A phenylalanine on a loop just past the first helix is our landmark on today's target, a bacterial nickel superoxide dismutase. Beside it lies a hydrophobic helical surface, bordered by glutamates.

Here is the target's sequence: MKEIISGFLNSNFDIETVSAHCDIPCKIYDPISAQIAVLTMIRIVDLIGELDTSDSASLESRAQFIRLVLQKEEHGLKVKEEIRVIWGDYFKTPQFESFPEIHDLTHSIMLECSKSKQNLSKDSTLKLLEKVNRFAEIFWLSKNVKVFRQVCPYPPQKELVYPDLK

And here is our starting design, a three-helix minibinder of 79 residues: GHELRRLVRRARRLGRKWIRAIQRYERRGHKHKDEMQVYFMMGRAGAAMLQLLRRFPHSREARRTVREIVQAVRDTLAQ

Here is the predicted structure of the unmutated complex.
Amino acid sequence: MKEIISGFLNSNFDIETVSAHCDIPCKIYDPISAQIAVLTMIRIVDLIGELDTSDSASLESRAQFIRLVLQKEEHGLKVKEEIRVIWGDYFKTPQFESFPEIHDLTHSIMLECSKSKQNLSKDSTLKLLEKVNRFAEIFWLSKNVKVFRQVCPYPPQKELVYPDLK
Amino acid sequence: GHELRRLVRRARRLGRKWIRAIQRYERRGHKHKDEMQVYFMMGRAGAAMLQLLRRFPHSREARRTVREIVQAVRDTLAQ
């Protein structure tokens, strides 16, 4: 235990590593980023379920468990950020009048996302995906773009809402 | 600003949960279930600290918060 924790702290926090964060306002709004972040959370839950987490698990398996939990948390934060930006910056009075349910939906996404970060439940991440898909549907409908649902062509191969851009 | 204070409070909260998990593991005789909870909270707290540093790379408060949590974890391990 102590060696794993000390290694993690030394590798991540003893050497100053600062990633530049771009704050350029782009006015480019697409729910696909939030959808992919939820898919990543679902895939992480599947990968954790495949790990040896028994008391005989190798140091490598224990380190991988920590990395997967860290990544799931990061993607949960990304879901909240992407949804908040679209809801806060793209949706204006005309969109709110056409889709008044968007406020309750956005709030329920924030709550389900927080719940998903607090556990390793696949059911929670699947509920989050359905809410984010409904958000994506409303987004495209607000742009007069029809949608369809289809299983994504990559792991974890879950159903997404896609814009019909034909 | 408001977002910085929110992320600082979250990182501190998760850091405390991580330390409590370590203390529980030590107090309860090194049970495997308690060890896995230490690693779960480590992943969550680690993510919170990294997000704080990435989101606010020039904030002395963000850097101080992370250093305090890291030191508190190290102090807990030394006990």
């Amino acid at each position: 235990m102590k060696e794993i924790i000390s290694g993690f702290l030394n590798s991540n926090f003893d050497i100053e590593t600062v990633s530049a964060h771009c704050d350029i306002p782009c006015k480019i709004y697409d729910p696909i980023s939030a959808q992919i972040a939820v898919l990543t959370m679902i895939r992480i839950v599947d990968l954790i379920g495949e790990l040896d987490t028994s008391d005989s698990a190798s140091l490598e398996s224990r380190a991988q468990f920590i990395r997967l939990v860290l990544q799931k948390e990061e993607h949960g934060l990304k879901v909240k950020e992407e949804i908040r930006v679209i809801w806060g910056d793209y949706f204006k009075t005309p969109q709110f009048e056409s889709f008044p349910e968007i406020h309750d939906l956005t709030h329920s996404i924030m709550l389900e996302c927080s719940k998903s970060k607090q556990n390793l439940s696949k059911d929670s991440t699947l509920k989050l995906l359905e809410k984010v898909n409904r958000f994506a549907e409303i987004f495209w409908l607000s742009k007069n773009v029809k949608v369809f649902r289809q299983v994504c062509p990559y792991p974890p191969q879950k159903e997404l809402v896609y814009p019909d851009l034909k | 600003g408001h977002e910085l204070r929110r992320l600082v409070r979250r990182a501190r909260r998760l850091g405390r949960k991580w330390i409590r998990a370590i203390q529980r593991y030590e107090r309860r005789g090194h049970k495997h279930k308690d060890e896995m909870q230490v690693y779960f909270m480590m992943g969550r707290a680690g993510a919170a600290m990294l997000q704080l540093l990435r989101r606010f790379p020039h904030s002395r408060e963000a850097r101080r918060t992370v250093r305090e949590i890291v030191q508190a974890v190290r102090d807990t391990l030394a006990q």

All the structures and binding effects I describe are computed estimates, and confirming them would take experiments.

The binder's second helix runs through the middle of the site, laying Y39, F40 and M42 against target residues such as I4, F65 and I66. Its first and third helices cover the target's N-terminal stretch. Every mutation is in the binder, and each variant is made from the running best and compared with it.

We begin with G43->Y. This glycine, midway along the second helix, only grazes the target's I66, V69 and L70. With tyrosine in place, the binder is predicted to fall far short of the running best. No reliable bound structure emerges, probably because the helices lie too close to admit a ring.

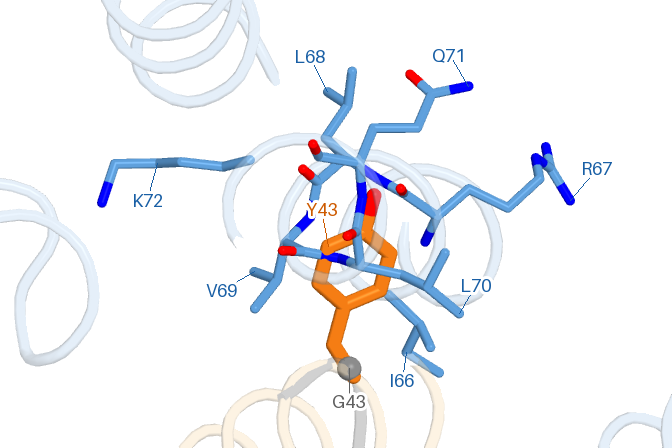
G43->Y is laid onto the starting pose near target I66, V69 and L70, with the old residue gray, the new one orange and the target's residues blue. Here and below, any dashes link polar atoms that lie close in one sampled model; the text counts only contacts that most of the models share.

Next door is R44->K. The arginine forms a salt bridge with target E73, rests against K117 and Q118, and hydrogen-bonds to the backbone of K117. This variant's predicted affinity drops sharply, and its placement becomes uncertain. Lysine keeps the charge, so arginine's reach and broad guanidinium group presumably matter.

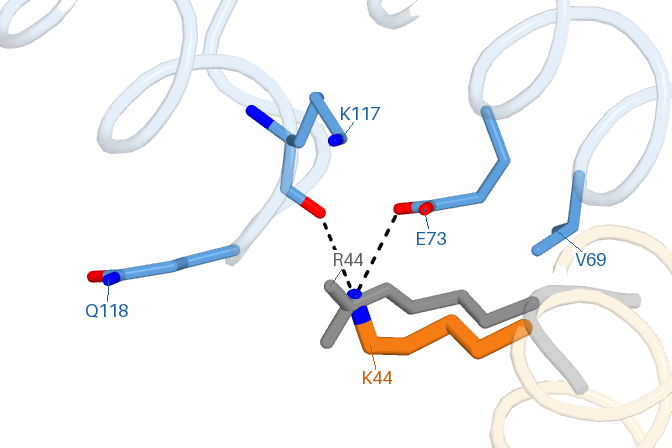
R44->K is shown with target E73, K117 and Q118.

G43->A/R44->K changes both the glycine facing target V69 and the arginine paired with target E73. After these mutations, the model suggests much looser binding. It settles on no clear arrangement, and since lysine alone does the same, we cannot judge the alanine.

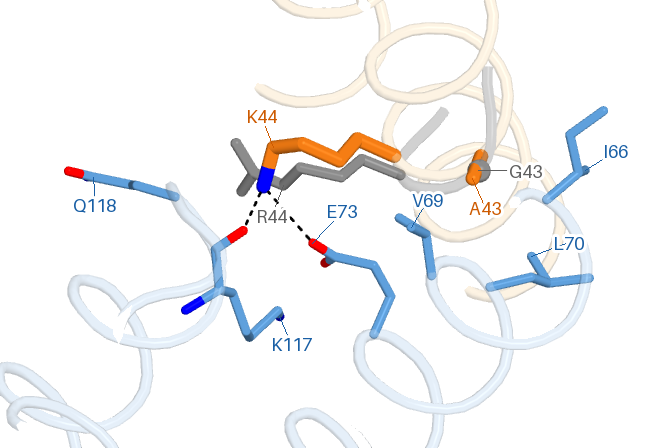
G43->A/R44->K appears beside target I66, V69, E73 and K117.

Now take R44->K/V70->I, which replaces that arginine and a third-helix valine touching target L9 and F13. With this pair, the modelled association deteriorates. The lysine keeps its bonds to target E73 and K117 but gives up packing against K117 and Q118, which may be the cost. The isoleucine touches what valine did, so the contacts don't explain why the setback is milder than with lysine alone.

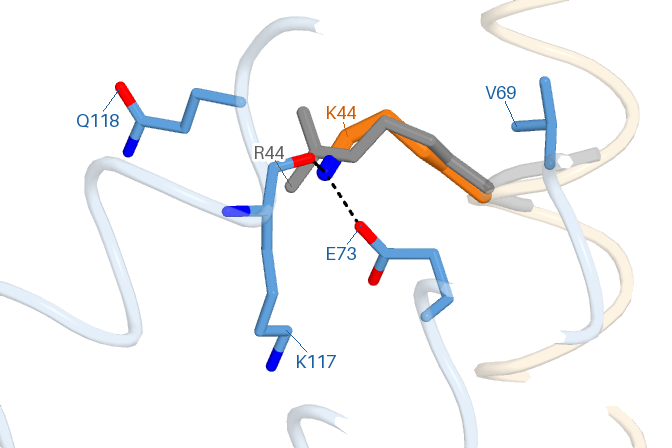
R44->K is drawn among target V69, E73, K117 and Q118.

R6->Q/R44->F removes a first-helix charge near the target's like-charged R84, along with the arginine bridging to target E73. The binder is expected to underperform the running best by a wide margin, and it has no dependable pose. Phenylalanine cannot form a salt bridge, which plausibly outweighs any relief from repulsion.

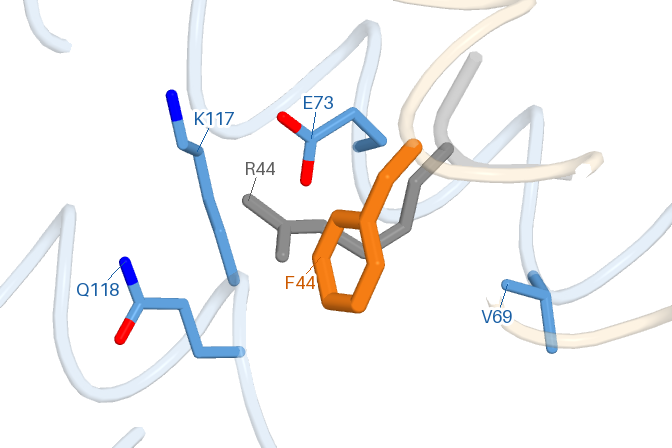
R44->F faces target E73, K117 and Q118.

In V38->I/A47->I/R74->K, the original valine touches target M1, the alanine sits against target L70 and E73, and the arginine engages target L9, N10 and D14. Computed affinity falls steeply. Without a trustworthy complex, I can only suspect crowding where the alanine was.

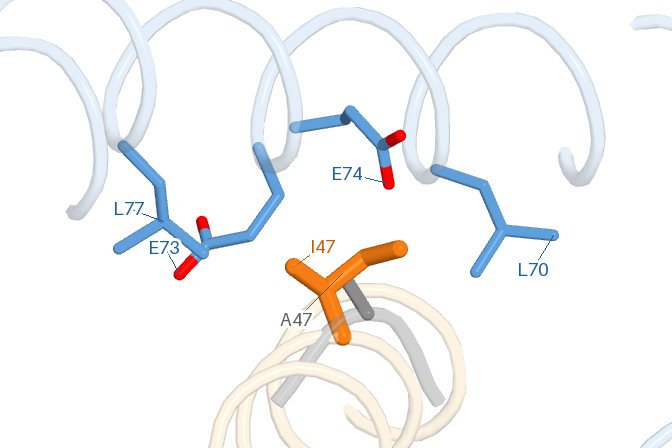
A47->I is shown with target L70, E73, E74 and L77.

A47->I alone changes just that second-helix alanine against target L70 and E73. After it, the binder is predicted to bind far more loosely, again with no clear placement. This mutation is therefore sufficient for a large loss, probably because a branched side chain cannot fit between the helices.

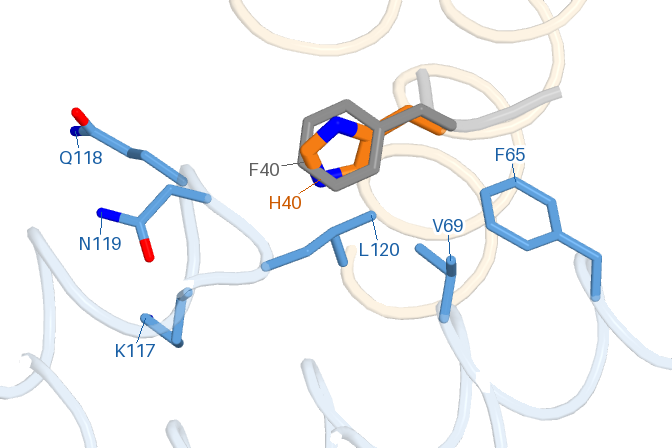
The single mutation A47->I sits beside target L70 and E73.

R6->E/F40->H reverses the charge near target R84 and replaces a phenylalanine nestled among target F65, V69, Q118, N119 and L120. The predicted association deteriorates badly, leaving no convincing structure. A smaller, polar ring may suit that largely hydrophobic pocket poorly, though the mutations aren't separated.

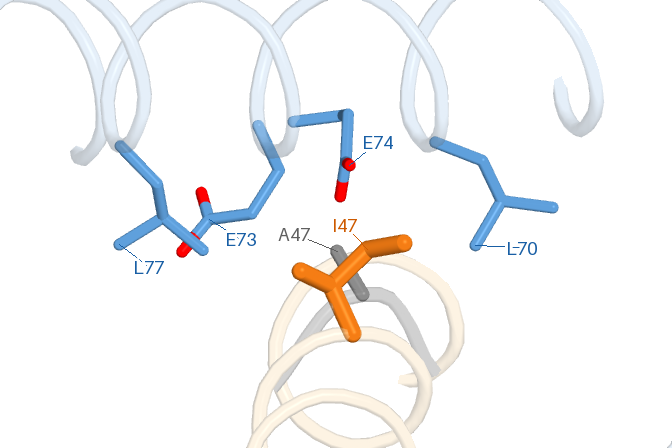
F40->H appears among target F65, V69, Q118 and L120.

Further along the second helix comes L50->R, where the leucine lies against target F13 and L70. With arginine in place, the binder is predicted to outbind the running best. Its long stem keeps those contacts while its tip adds a salt bridge to target E74, although binder L53 eases away from target F13. Arginine seems to suit this border between greasy and acidic surface, and we carry it forward.

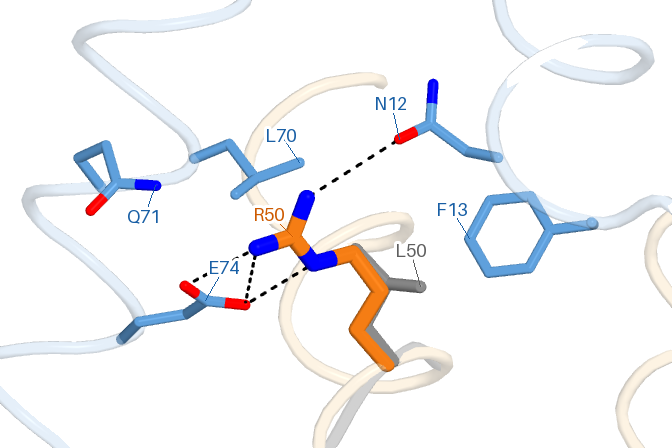
L50->R is drawn with target F13, L70 and E74.

F40->L/Q51->S/L53->I alters the ring beside target F65, a glutamine on target L77, and a leucine now just brushing target F13. This variant's computed affinity decreases greatly, and its pose is unresolved. Leucine may underfill the phenylalanine's pocket, but either companion could contribute.

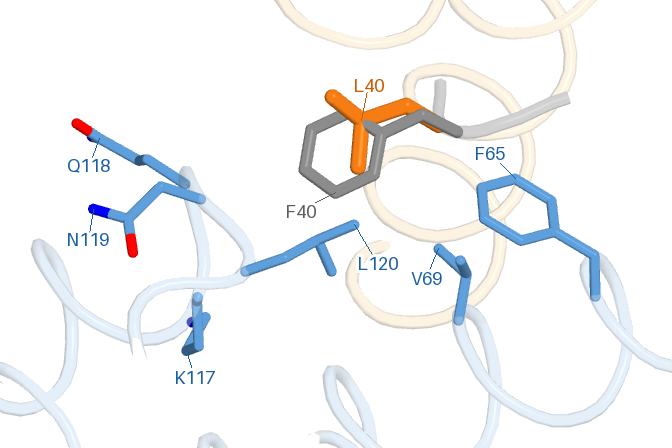
F40->L is shown among target F65, V69 and L120.

F40->K/G43->A changes the same pocket residue and the glycine facing target I66, V69 and L70. Afterward, we expect much looser binding. There is no reliable complex to inspect, but burying a charge and adding a methyl in a tight gap could both be costly.

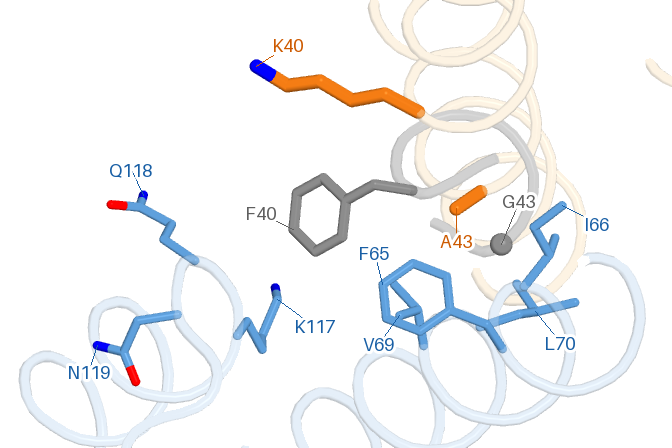
F40->K/G43->A appears with target F65, I66, V69 and L70.

R10->H/M49->Y/L77->F involves every helix. The arginine pairs with target E73 and touches target L77, but sits near the positive K117. The methionine contacts target F13, and the binder's leucine touches target I5 while its backbone hydrogen-bonds to K2. With these mutations, the modelled association improves greatly, and all three are kept.

The new phenylalanine spreads over target M1, K2 and I5, the tyrosine stays on F13, and the histidine only skims E73 and K117. The backbone bond goes, as does some packing elsewhere on target I5 and F13. Broader coverage of the N-terminus and less repulsion are both plausible reasons, though no mutation is isolated.

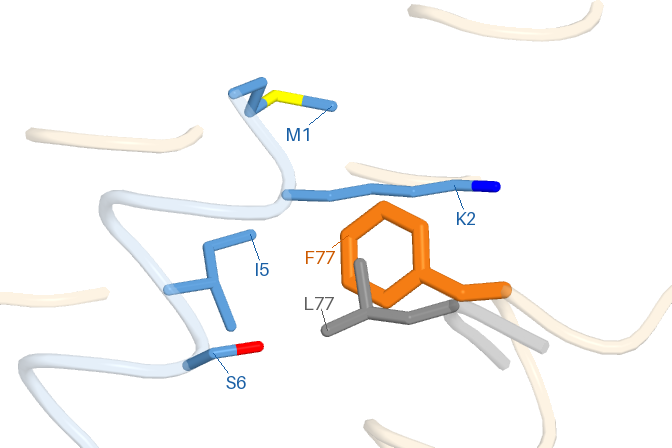
L77->F is drawn against target M1, K2 and I5.

V38->L/R44->M/R54->A replaces the valine on target M1 and the arginines paired with target E73 and E74. In the model, this binder underperforms the running best. Leucine still touches target M1 and methionine lies against V69, E73 and K117, while alanine hardly reaches the target. Losing the salt bridges is the likely cost.

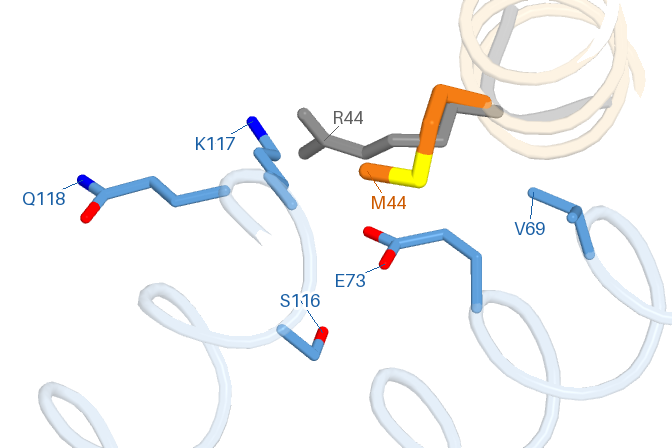
R44->M is shown with target V69, E73 and K117.

Near the end of the second helix we have Q51->Y/R55->K. The glutamine rests on target L77, and the arginine by now makes only glancing contact with target E81. This variant's predicted affinity increases, making it the running best. Tyrosine keeps the packing and hydrogen-bonds to target E81, lysine forms a salt bridge with that glutamate, and binder H10 gains hydrogen bonds to target E73 and K117. This richer polar network may account for the gain.

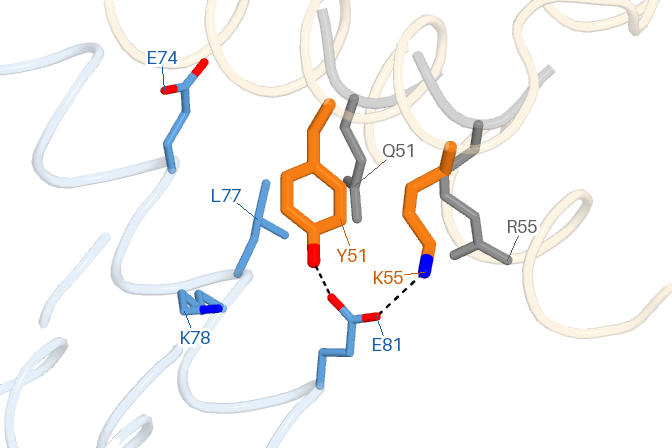
Q51->Y/R55->K appears beside target L77 and E81.

G43->N/L53->R changes the glycine close to target V69 and a leucine with no lasting target contact. After this pair, binding is predicted to be far looser, with no well-defined pose. Crowding at position 43 would fit the tyrosine result, though the arginine may share the blame.

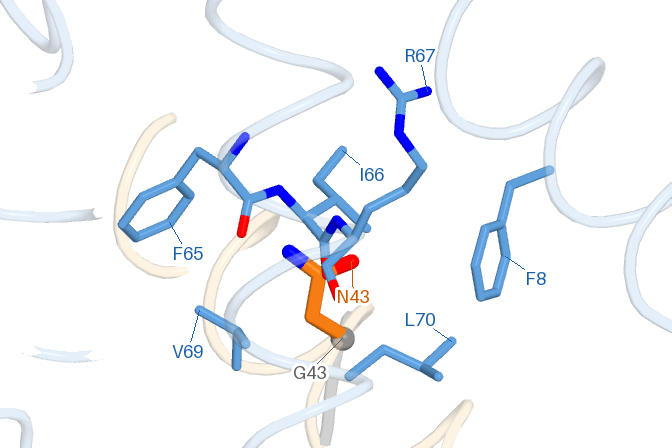
G43->N is laid onto the earlier design's pose near target I66, V69 and L70.

H10->R/R50->L/Y51->Q restores starting residues in place of the histidine bonded to target E73 and K117, the arginine paired with E74, and the tyrosine bonded to E81. The computed association deteriorates. Binder R10 regains its salt bridge but again sits near target K117, and the leucine and glutamine pack without bonding to the glutamates, which probably explains the decline.

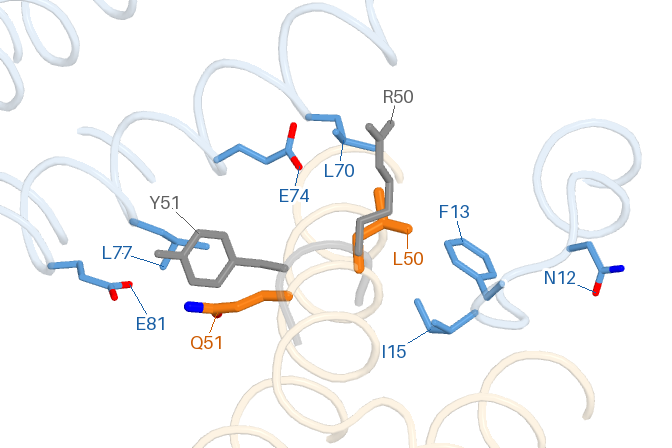
R50->L/Y51->Q is drawn with target F13, L70, E74, L77 and E81.

G43->A/R44->K/F77->L replaces the glycine facing target V69, the arginine on target E73, K117 and Q118, and the ring over target M1, K2 and I5. This binder is predicted to trail the running best by a long way. Alanine now presses on target I66, V69 and L70, lysine loses the packing on K117 and Q118, and leucine leaves M1. Binder H10 also loses its hydrogen bonds. The methyl may wedge the helices apart, but I cannot separate that from the lost packing.

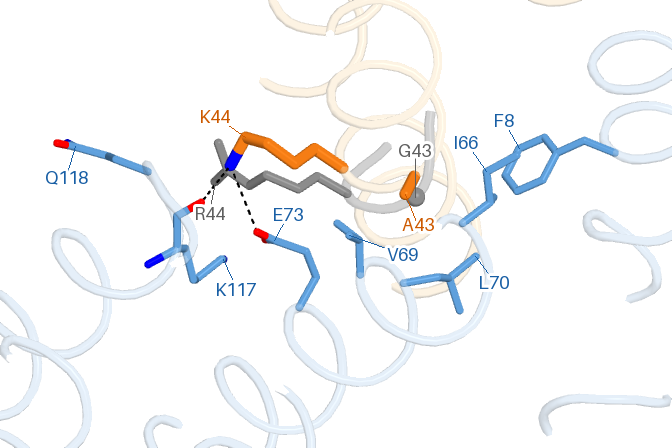
G43->A/R44->K is shown with target I66, V69, L70, E73 and K117.

The best design overall therefore carries R10->H/M49->Y/L50->R/Q51->Y/R55->K/L77->F. It is predicted to bind far better than the start, with a confidently modelled interface.

Here is its sequence: GHELRRLVRHARRLGRKWIRAIQRYERRGHKHKDEMQVYFMMGRAGAAYRYLLRKFPHSREARRTVREIVQAVRDTFAQ

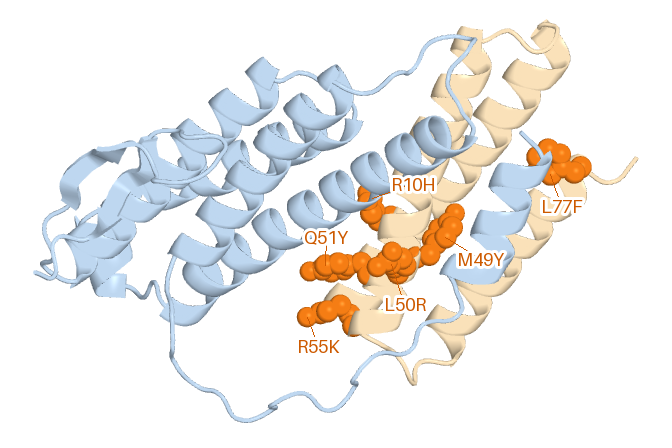
The whole final complex shows the target in pale blue and the binder in pale orange, with side chains that differ from the start as orange spheres.

So what does this target want from a binder? The predictions favor a central helix with a hydrophobic face, including phenylalanine at 40 in the pocket by target F65 and V69. Binder Y39 and M42 pack extensively too, though neither is varied here. Position 44 favors arginine, which combines a salt bridge to target E73 with packing on K117 and Q118. Where the helices approach closely, the predictions favor staying small, with glycine at 43 and alanine at 47.

Around that core, they favor side chains that pack while reaching the target's glutamates. Arginine at 50, bridging to target E74, is the one gain shown in isolation. Tyrosine at 51 and lysine at 55 help as a pair at target E81, while histidine at 10, tyrosine at 49 and phenylalanine at 77 help as a group. The things to avoid, on these predictions, are bulk at 43 or 47, smaller or polar replacements at 40, which we see only in combinations, and giving up arginine at 44, even for lysine.